The target is a lyase containing HEAT-repeat domain protein from Burkholderiales, possibly just one domain of it.

Target sequence: MQEADNSKIRDLLWLNLQESEDDVRGEALMGLAFRKDKRIIPVLLELLDDDCRIFELNAAESIASPLLLERLNTIEKSVAGDDSIDSYWYRCLVDAIAKCSHTHIQEQPSLLGT

Starting antibody Fv: VH: EVQLVESGGGLVQPGKSLKLSCEASGFDFSLHSMHWVRQAPGRGLESVAYIHAFIDKTKYADAVKGRFTVSRDNAKNLLFLQMNILKSEDTAMYYCARFDADAAYWGQGTMVTVSS VL: DIQMTQSPSSLPASLGDRVTINCQASQDIGEFLNWYQQKPGKAPKLLIYYADSLADGVPSRFSGSGSGRDSSFTISSLESEDIGSYYCQQTLSSFVTFGPGTKLEIK

Predicted structure:
Amino acid sequence: MQEADNSKIRDLLWLNLQESEDDVRGEALMGLAFRKDKRIIPVLLELLDDDCRIFELNAAESIASPLLLERLNTIEKSVAGDDSIDSYWYRCLVDAIAKCSHTHIQEQPSLLGT
Amino acid sequence: EVQLVESGGGLVQPGKSLKLSCEASGFDFSLHSMHWVRQAPGRGLESVAYIHAFIDKTKYADAVKGRFTVSRDNAKNLLFLQMNILKSEDTAMYYCARFDADAAYWGQGTMVTVSS
Amino acid sequence: DIQMTQSPSSLPASLGDRVTINCQASQDIGEFLNWYQQKPGKAPKLLIYYADSLADGVPSRFSGSGSGRDSSFTISSLESEDIGSYYCQQTLSSFVTFGPGTKLEIK
């Protein structure tokens, strides 16, 4: 995937989210997340669950939006301690939570006199 | 040009069923998530149901869960709302809608009246 | 579900007035908020998307702002064709929800 970013590239990737091919949609999702296209945040909230693909978790990590934190934490609580959960998948989930948490802290306004 | 046309509304008694249809044209229907939104006379807009374009996900307002079912036939460009166990509170204009990031498309609505 | 509230519920105003309508979400929705105008007997029309972006063909006297839980919608100089109801809509969740509406009346 090219690191180039402009509105035409994001528009093409956005159209590919509409493709019937699952891996084409996954690559488009990753490309938009890498480019910080916030339009994918509602898309990710739709797709993220305790059975989602690695694409969704990696895109969540890359877009790093605190708007995803409640959903990601809910998923983590639902799978915590479940030995049947794939360890790589769980690591991707934790990494996504960590990235979205760091962005949340950085976007909070400065404490006034406190 | 995007067009959405609802049909199937009418007068129905409480406890009965009704099935609404929405015919879509002017776009690739199979690629778009779709919505049913209703508006009781003199009242505000209320989302009723949502169906994703290609994954098996639907969502419903609490007031209609277990009674209403949204479905689609992508080959025929049709969206449906099966409404069971109708109540007087379900009386409303029902709109079929498509919501993009920067645009919204609505049908003209079909009126459902639940009255004895 | 993300619940939306609006204030005021009814807004009488004079031509030329600057009017403002407020919307609140039950949780942080970022900028994922739209504004609609609905004329009597018609389907709603999108005015503002993504909190502050003007939809195609919408006059520049309409504007929006906000992020997080709080958003506002402003008509800079009220015109007679602006009579109708106004609704905010959150778009963060795929199950979109609307505010209860504000009825704008011209005196």

Every structure and binding outcome here comes from prediction, and nothing has been measured.

Here's my read on L:S93L: probably a gain in affinity. (H: and L: mark the antibody's heavy and light chains, each numbered sequentially, and target residues have no prefix.) The serine, in CDR-L3, has no consistent contact with the target, while leucine reaches L45, which neighboring L:L92 already touches. Covering more of that hydrophobic side chain is the likely benefit. This variant becomes the baseline.

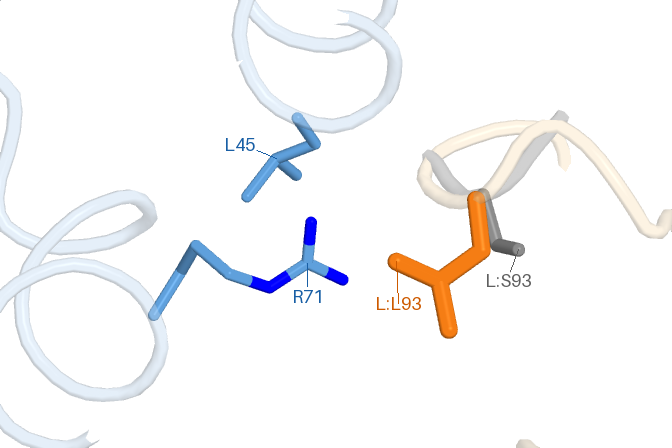
L:S93L beside target L45 and R71, with the old side chain gray, the new one orange and target residues blue. Throughout, dashed lines are the polar contacts of just the one model drawn; the text counts only contacts that most of the models share.

Binding-wise, the L:G30Y variant is predicted to be badly impaired. The CDR-L1 glycine only grazes L67. Tyrosine settles against it, but L:D28 and L:F32 both lose their hold on that leucine. New contacts appear elsewhere, with W14, S20 and K38, so I suspect the bulky ring pushes the antibody into a poorer fit. The glycine stays.

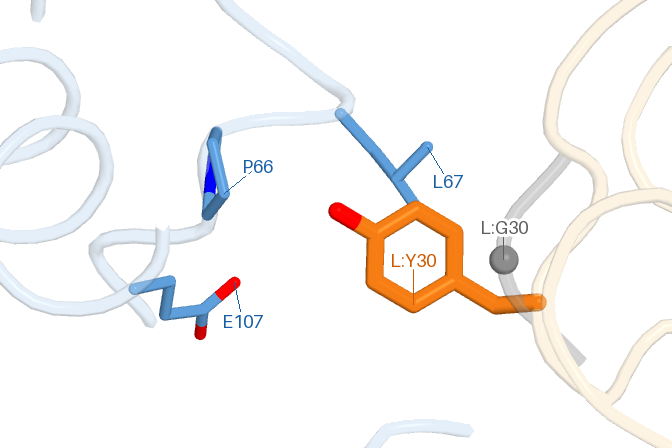
L:G30Y with target P66, L67 and E107.

Following L:F32D and L:L92D together, modelled binding drops sharply. In the baseline, L:F32 lies against I41, P42 and L67, and L:L92 against L45 and L67. The variant can't be placed reliably on the target, so there are no new contacts to interpret. Burying carboxylates against a nonpolar patch should be costly, though the blame can't be divided between them. Neither is kept.

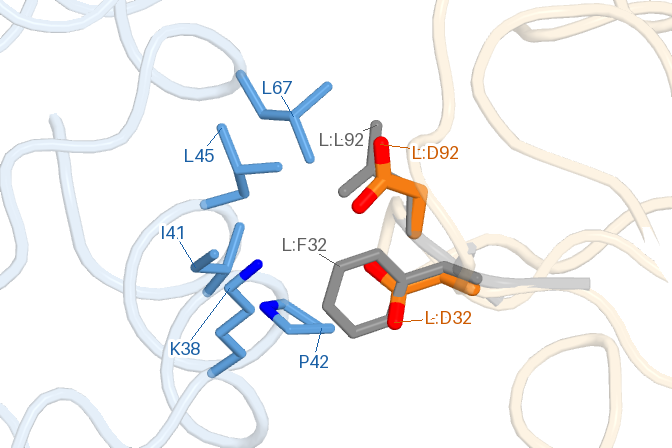
L:F32D and L:L92D overlaid on the earlier design's pose, with target K38, I41, P42, L45 and L67.

My read on L:Y50F is probably no real difference in affinity. This CDR-L2 tyrosine just brushes K38, and phenylalanine sits more closely against it. L:E31 also gains a salt bridge to K38, L:F32 reaches the same lysine, and H:K59 is no longer near the like-charged R71. It all looks favorable, so the contacts don't explain the flat result. The baseline stands.

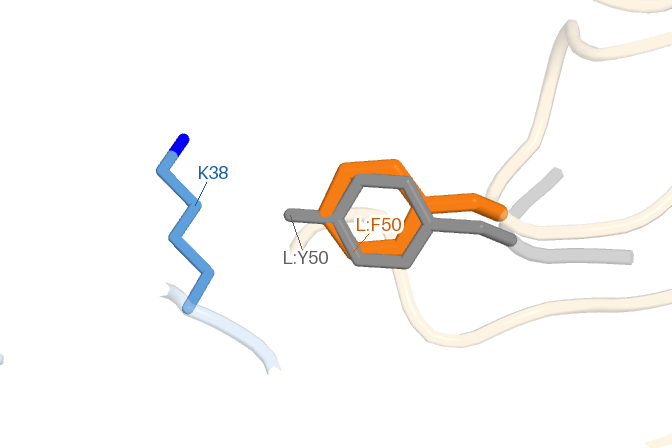
L:Y50F next to target K38.

For binding, the L:Y50Q variant comes out essentially unchanged in the model. Glutamine trades the faint K38 contact for an equally faint one with R39, while L:F32 again reaches K38 and H:K59 again separates from R71. The ring seems to contribute little here, but glutamine offers no advantage and isn't adopted.

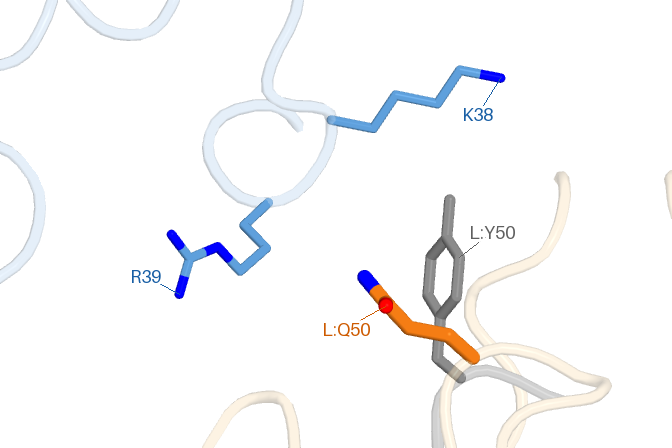
L:Y50Q with target K38 and R39.

With H:K57R and L:E31D, predicted binding is enhanced. In CDR-H2, the lysine hydrogen-bonds to the E46 backbone and forms a salt bridge with D49. Arginine keeps the hydrogen bond, gives up the bridge and lies against E46. In CDR-L1, the glutamate has no lasting contact, whereas the shorter aspartate forms a salt bridge with K38.

Elsewhere, H:F54 gains Q18, H:A101 gains R39 and L:F32 gains K38, while H:H52 leaves E46 and the H:K59 repulsion with R71 goes away. The new bridge is a tempting explanation, but L:E31 also bridges to K38 in the L:Y50F variant without a net gain. I can only credit the pair, and both join the baseline.

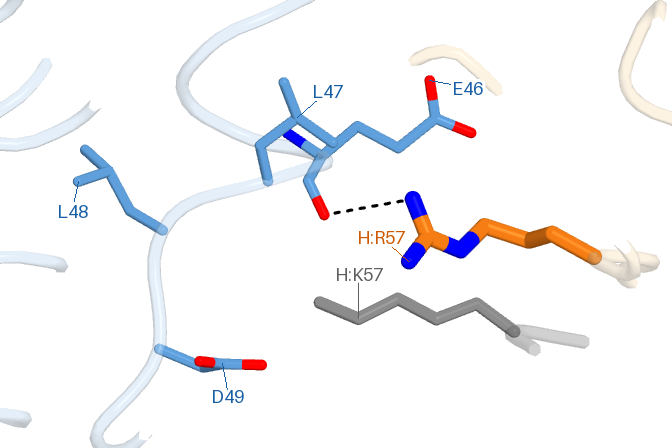
H:K57R with target E46, L47, L48 and D49.

I read H:A53N as a probable gain in affinity. The CDR-H2 alanine makes no regular target contact, and asparagine only just reaches Q18. An amide is a reasonable neighbor for glutamine, but so light a touch doesn't really account for the improvement. The replacement is carried forward.

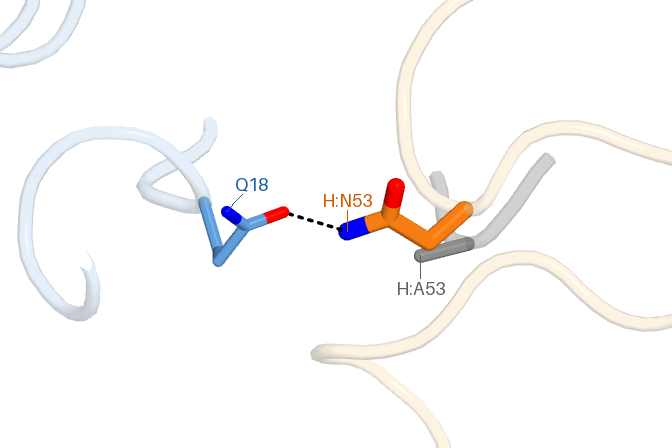
H:A53N near target Q18.

In binding terms, the variant with H:L31V and L:L92Y is predicted to be impaired. In CDR-H1, valine keeps the leucine's contact with Q18 and adds L15. In CDR-L3, tyrosine keeps L45 and L67 and adds a hydrogen bond to the L67 backbone. The added contacts don't explain a loss. The larger ring may fit the patch less comfortably, but the valine could also be responsible. Both leucines stay.

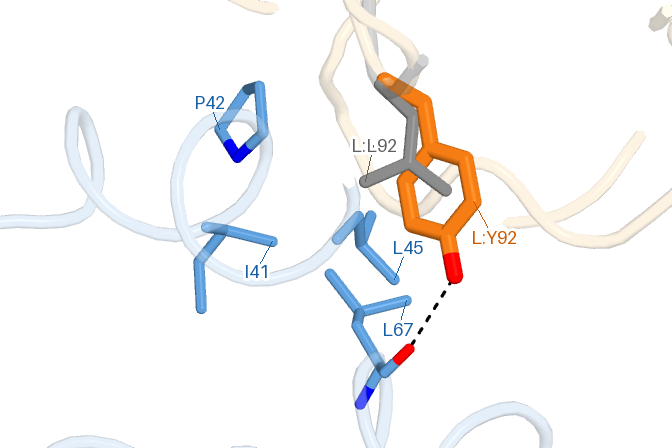
L:L92Y with target I41, P42, L45 and L67.

After L:F32E, computed binding is greatly reduced. Phenylalanine is in close contact with K38, I41, P42 and L67, and glutamate only skims them. Even with a lysine nearby, the acid forms no salt bridge. This single replacement suggests that the site needs a broad nonpolar surface, and that L:F32D could have done much of the earlier pair's damage. The baseline keeps its phenylalanine.

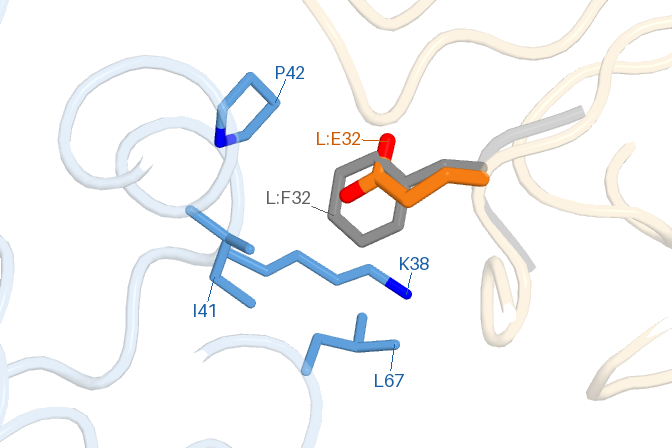
L:F32E with target K38, I41, P42 and L67.

My take on L:L93I: probably no meaningful change in affinity. Isoleucine touches L45 more lightly than leucine does. Over in the heavy chain, H:L31 picks up E19, and H:D28 comes close to that same negative charge. Either hydrophobic isomer appears to serve, so a snug fit to L45 may not be the whole reason leucine beats serine. Leucine remains.

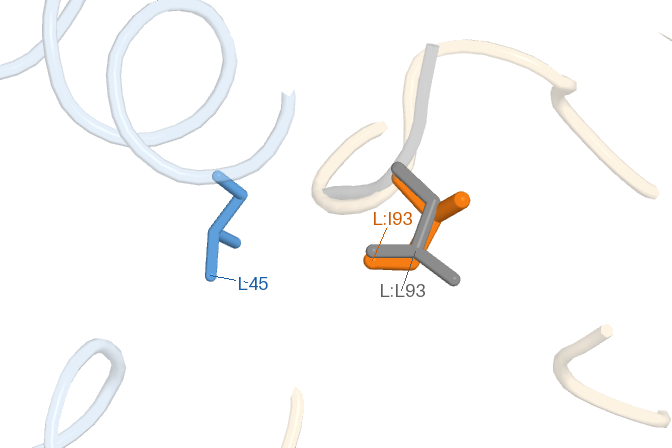
L:L93I beside target L45.

Binding looks impaired in the model for the variant combining L:F32L and L:Y50F. Leucine at L:32 retains I41 and P42 but loses K38 and L67. Phenylalanine at L:50 keeps K38 and adds R39, and H:N53 gains a hydrogen bond to the Q18 backbone. Since L:Y50F alone is neutral on an earlier baseline, I suspect the leucine, which is hydrophobic but apparently too small to span the patch. The pair is dropped.

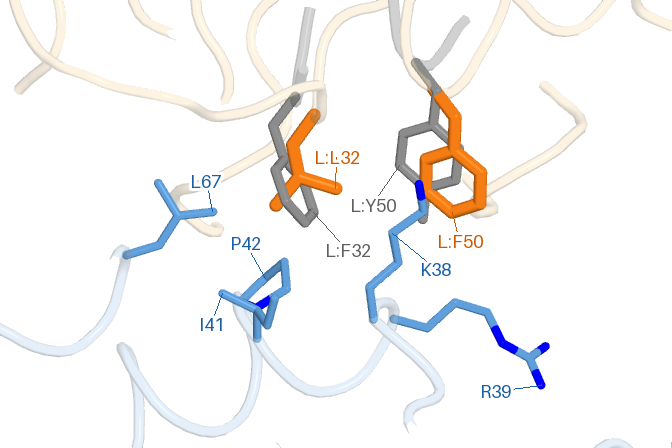
L:F32L and L:Y50F with target K38, R39, I41, P42 and L67.

Following L:Y50D, expected binding is about the same. In the current baseline the tyrosine rests against K38, and aspartate turns that contact into a salt bridge. The lysine already has L:D31 as a partner, and another charge pair may barely repay the cost of shedding water. The baseline doesn't change.

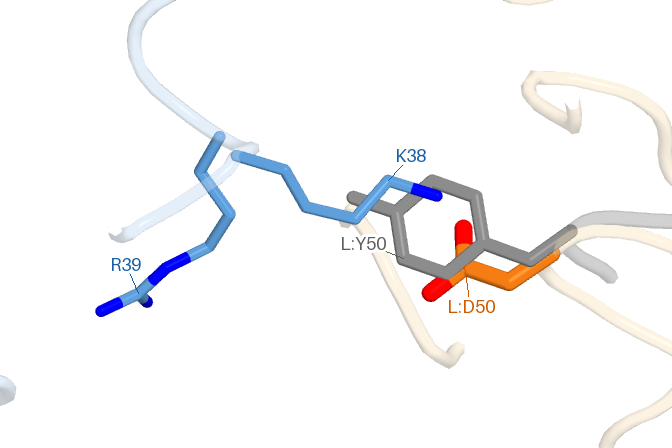
L:Y50D with target K38 and R39.

Here's how I read H:F54T with L:G30T: probably a large loss in affinity. The CDR-H2 phenylalanine lies against Q18 and R25, whereas threonine loses R25 and hardly reaches Q18. At L:30, threonine presses on L67 where glycine only grazes it. H:N53 gains a hydrogen bond to the Q18 backbone. Losing a ring beside an arginine could hurt, and so could filling the glycine position, as L:G30Y suggests. The effects can't be separated, and neither replacement is retained.

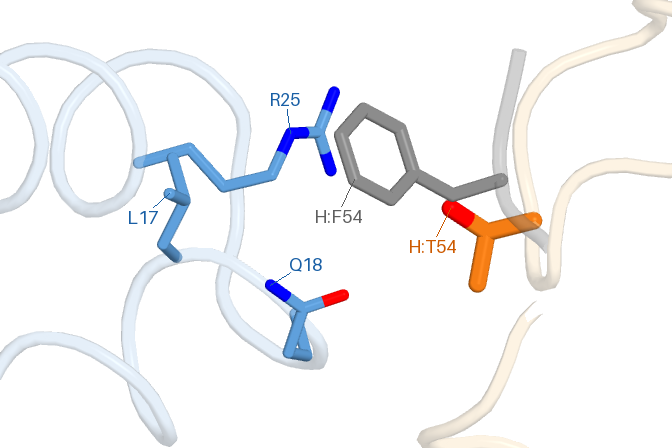
H:F54T with target L17, Q18 and R25.

Binding-wise, L:Y50F alone on the current baseline is predicted to leave things unchanged. Both rings rest against K38, so the hydroxyl seems dispensable. That points more firmly to L:F32L as the cause of the loss when the two are combined. Tyrosine stays.

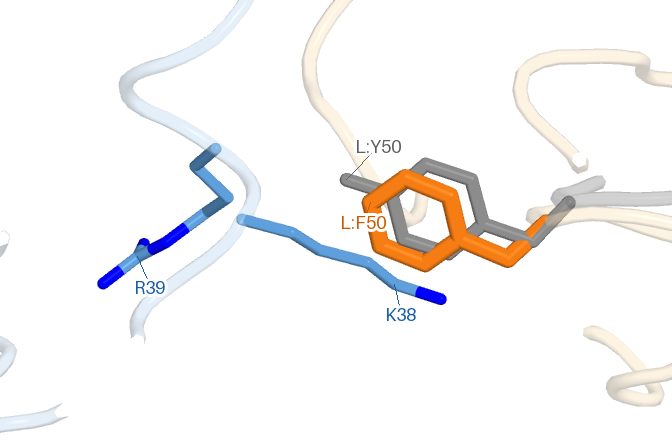
L:Y50F with target K38 and R39.

With L:S94V, modelled binding is effectively unaltered. The CDR-L3 serine hydrogen-bonds to E46, while valine makes nonpolar contact with P42 and E46. The added packing plausibly offsets the lost bond, and the baseline keeps serine.

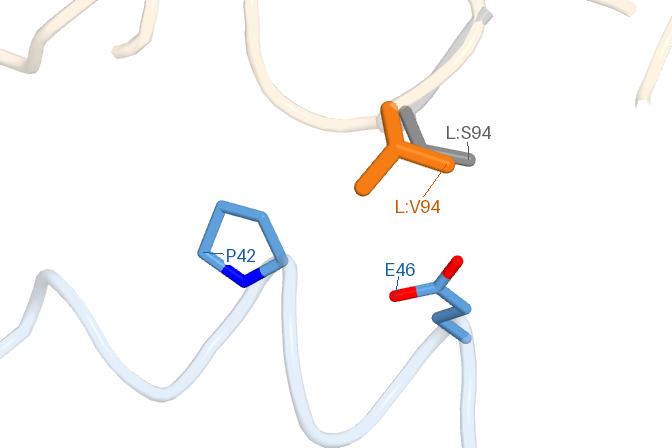
L:S94V with target P42 and E46.

I'd call H:L31S probably no real difference in affinity. Leucine leans on Q18, whereas serine sits against E19 and hydrogen-bonds to it. This polar stretch of the target seems to accept either kind of partner. The replacement isn't taken up.

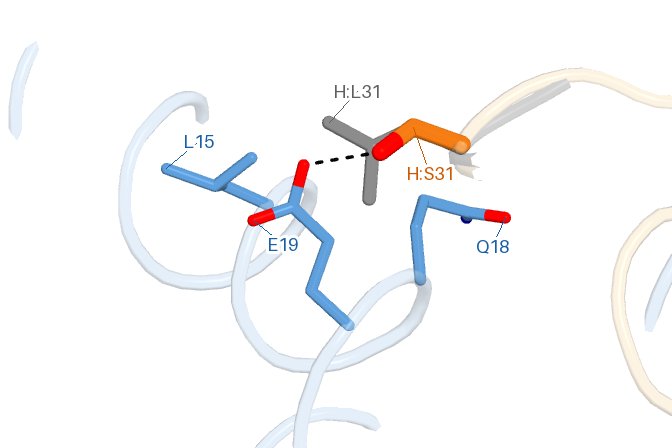
H:L31S with target L15, Q18 and E19.

The best design overall carries L:S93L, L:E31D, H:K57R and H:A53N. It is predicted to bind far better than the starting antibody, with a confidently modelled interface.

Final design: VH: EVQLVESGGGLVQPGKSLKLSCEASGFDFSLHSMHWVRQAPGRGLESVAYIHNFIDRTKYADAVKGRFTVSRDNAKNLLFLQMNILKSEDTAMYYCARFDADAAYWGQGTMVTVSS VL: DIQMTQSPSSLPASLGDRVTINCQASQDIGDFLNWYQQKPGKAPKLLIYYADSLADGVPSRFSGSGSGRDSSFTISSLESEDIGSYYCQQTLLSFVTFGPGTKLEIK

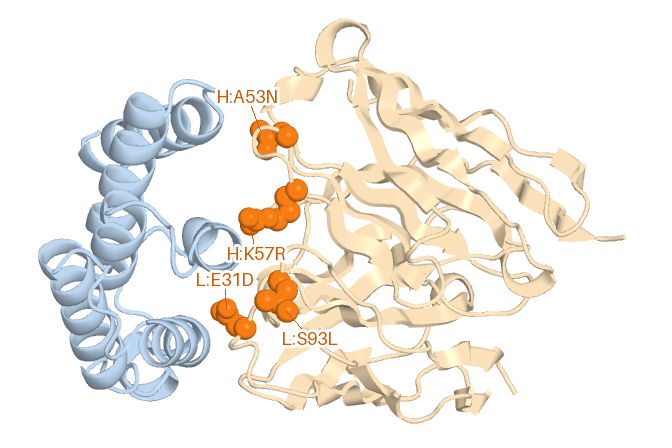
The final complex, with the target pale blue, the binder pale orange and side chains that differ from the start as orange spheres.

Above all, the predictions favor nonpolar cover for the target's helical patch of I41, P42, L45 and L67. That means phenylalanine at L:32, leucine at L:92, and leucine or isoleucine at L:93, with glycine left at L:30 beside L67. The clearest things to avoid are an acid at L:32 and bulk at L:30. Shrinking the L:32 ring to leucine also looks unfavorable, while the evidence against aspartate or tyrosine at L:92 comes only from paired replacements.

Around that patch, the models favor L:D31 opposite K38 together with H:R57 at E46, a residue that H:Y50 and L:S94 also hydrogen-bond to. Near Q18 they prefer asparagine to alanine at H:53, and I'd keep H:F54 against Q18 and R25, although it is never replaced alone. There is more freedom at L:50, L:94 and H:31, where trading packing for a salt bridge or hydrogen bond, or the reverse, leaves predicted affinity about level.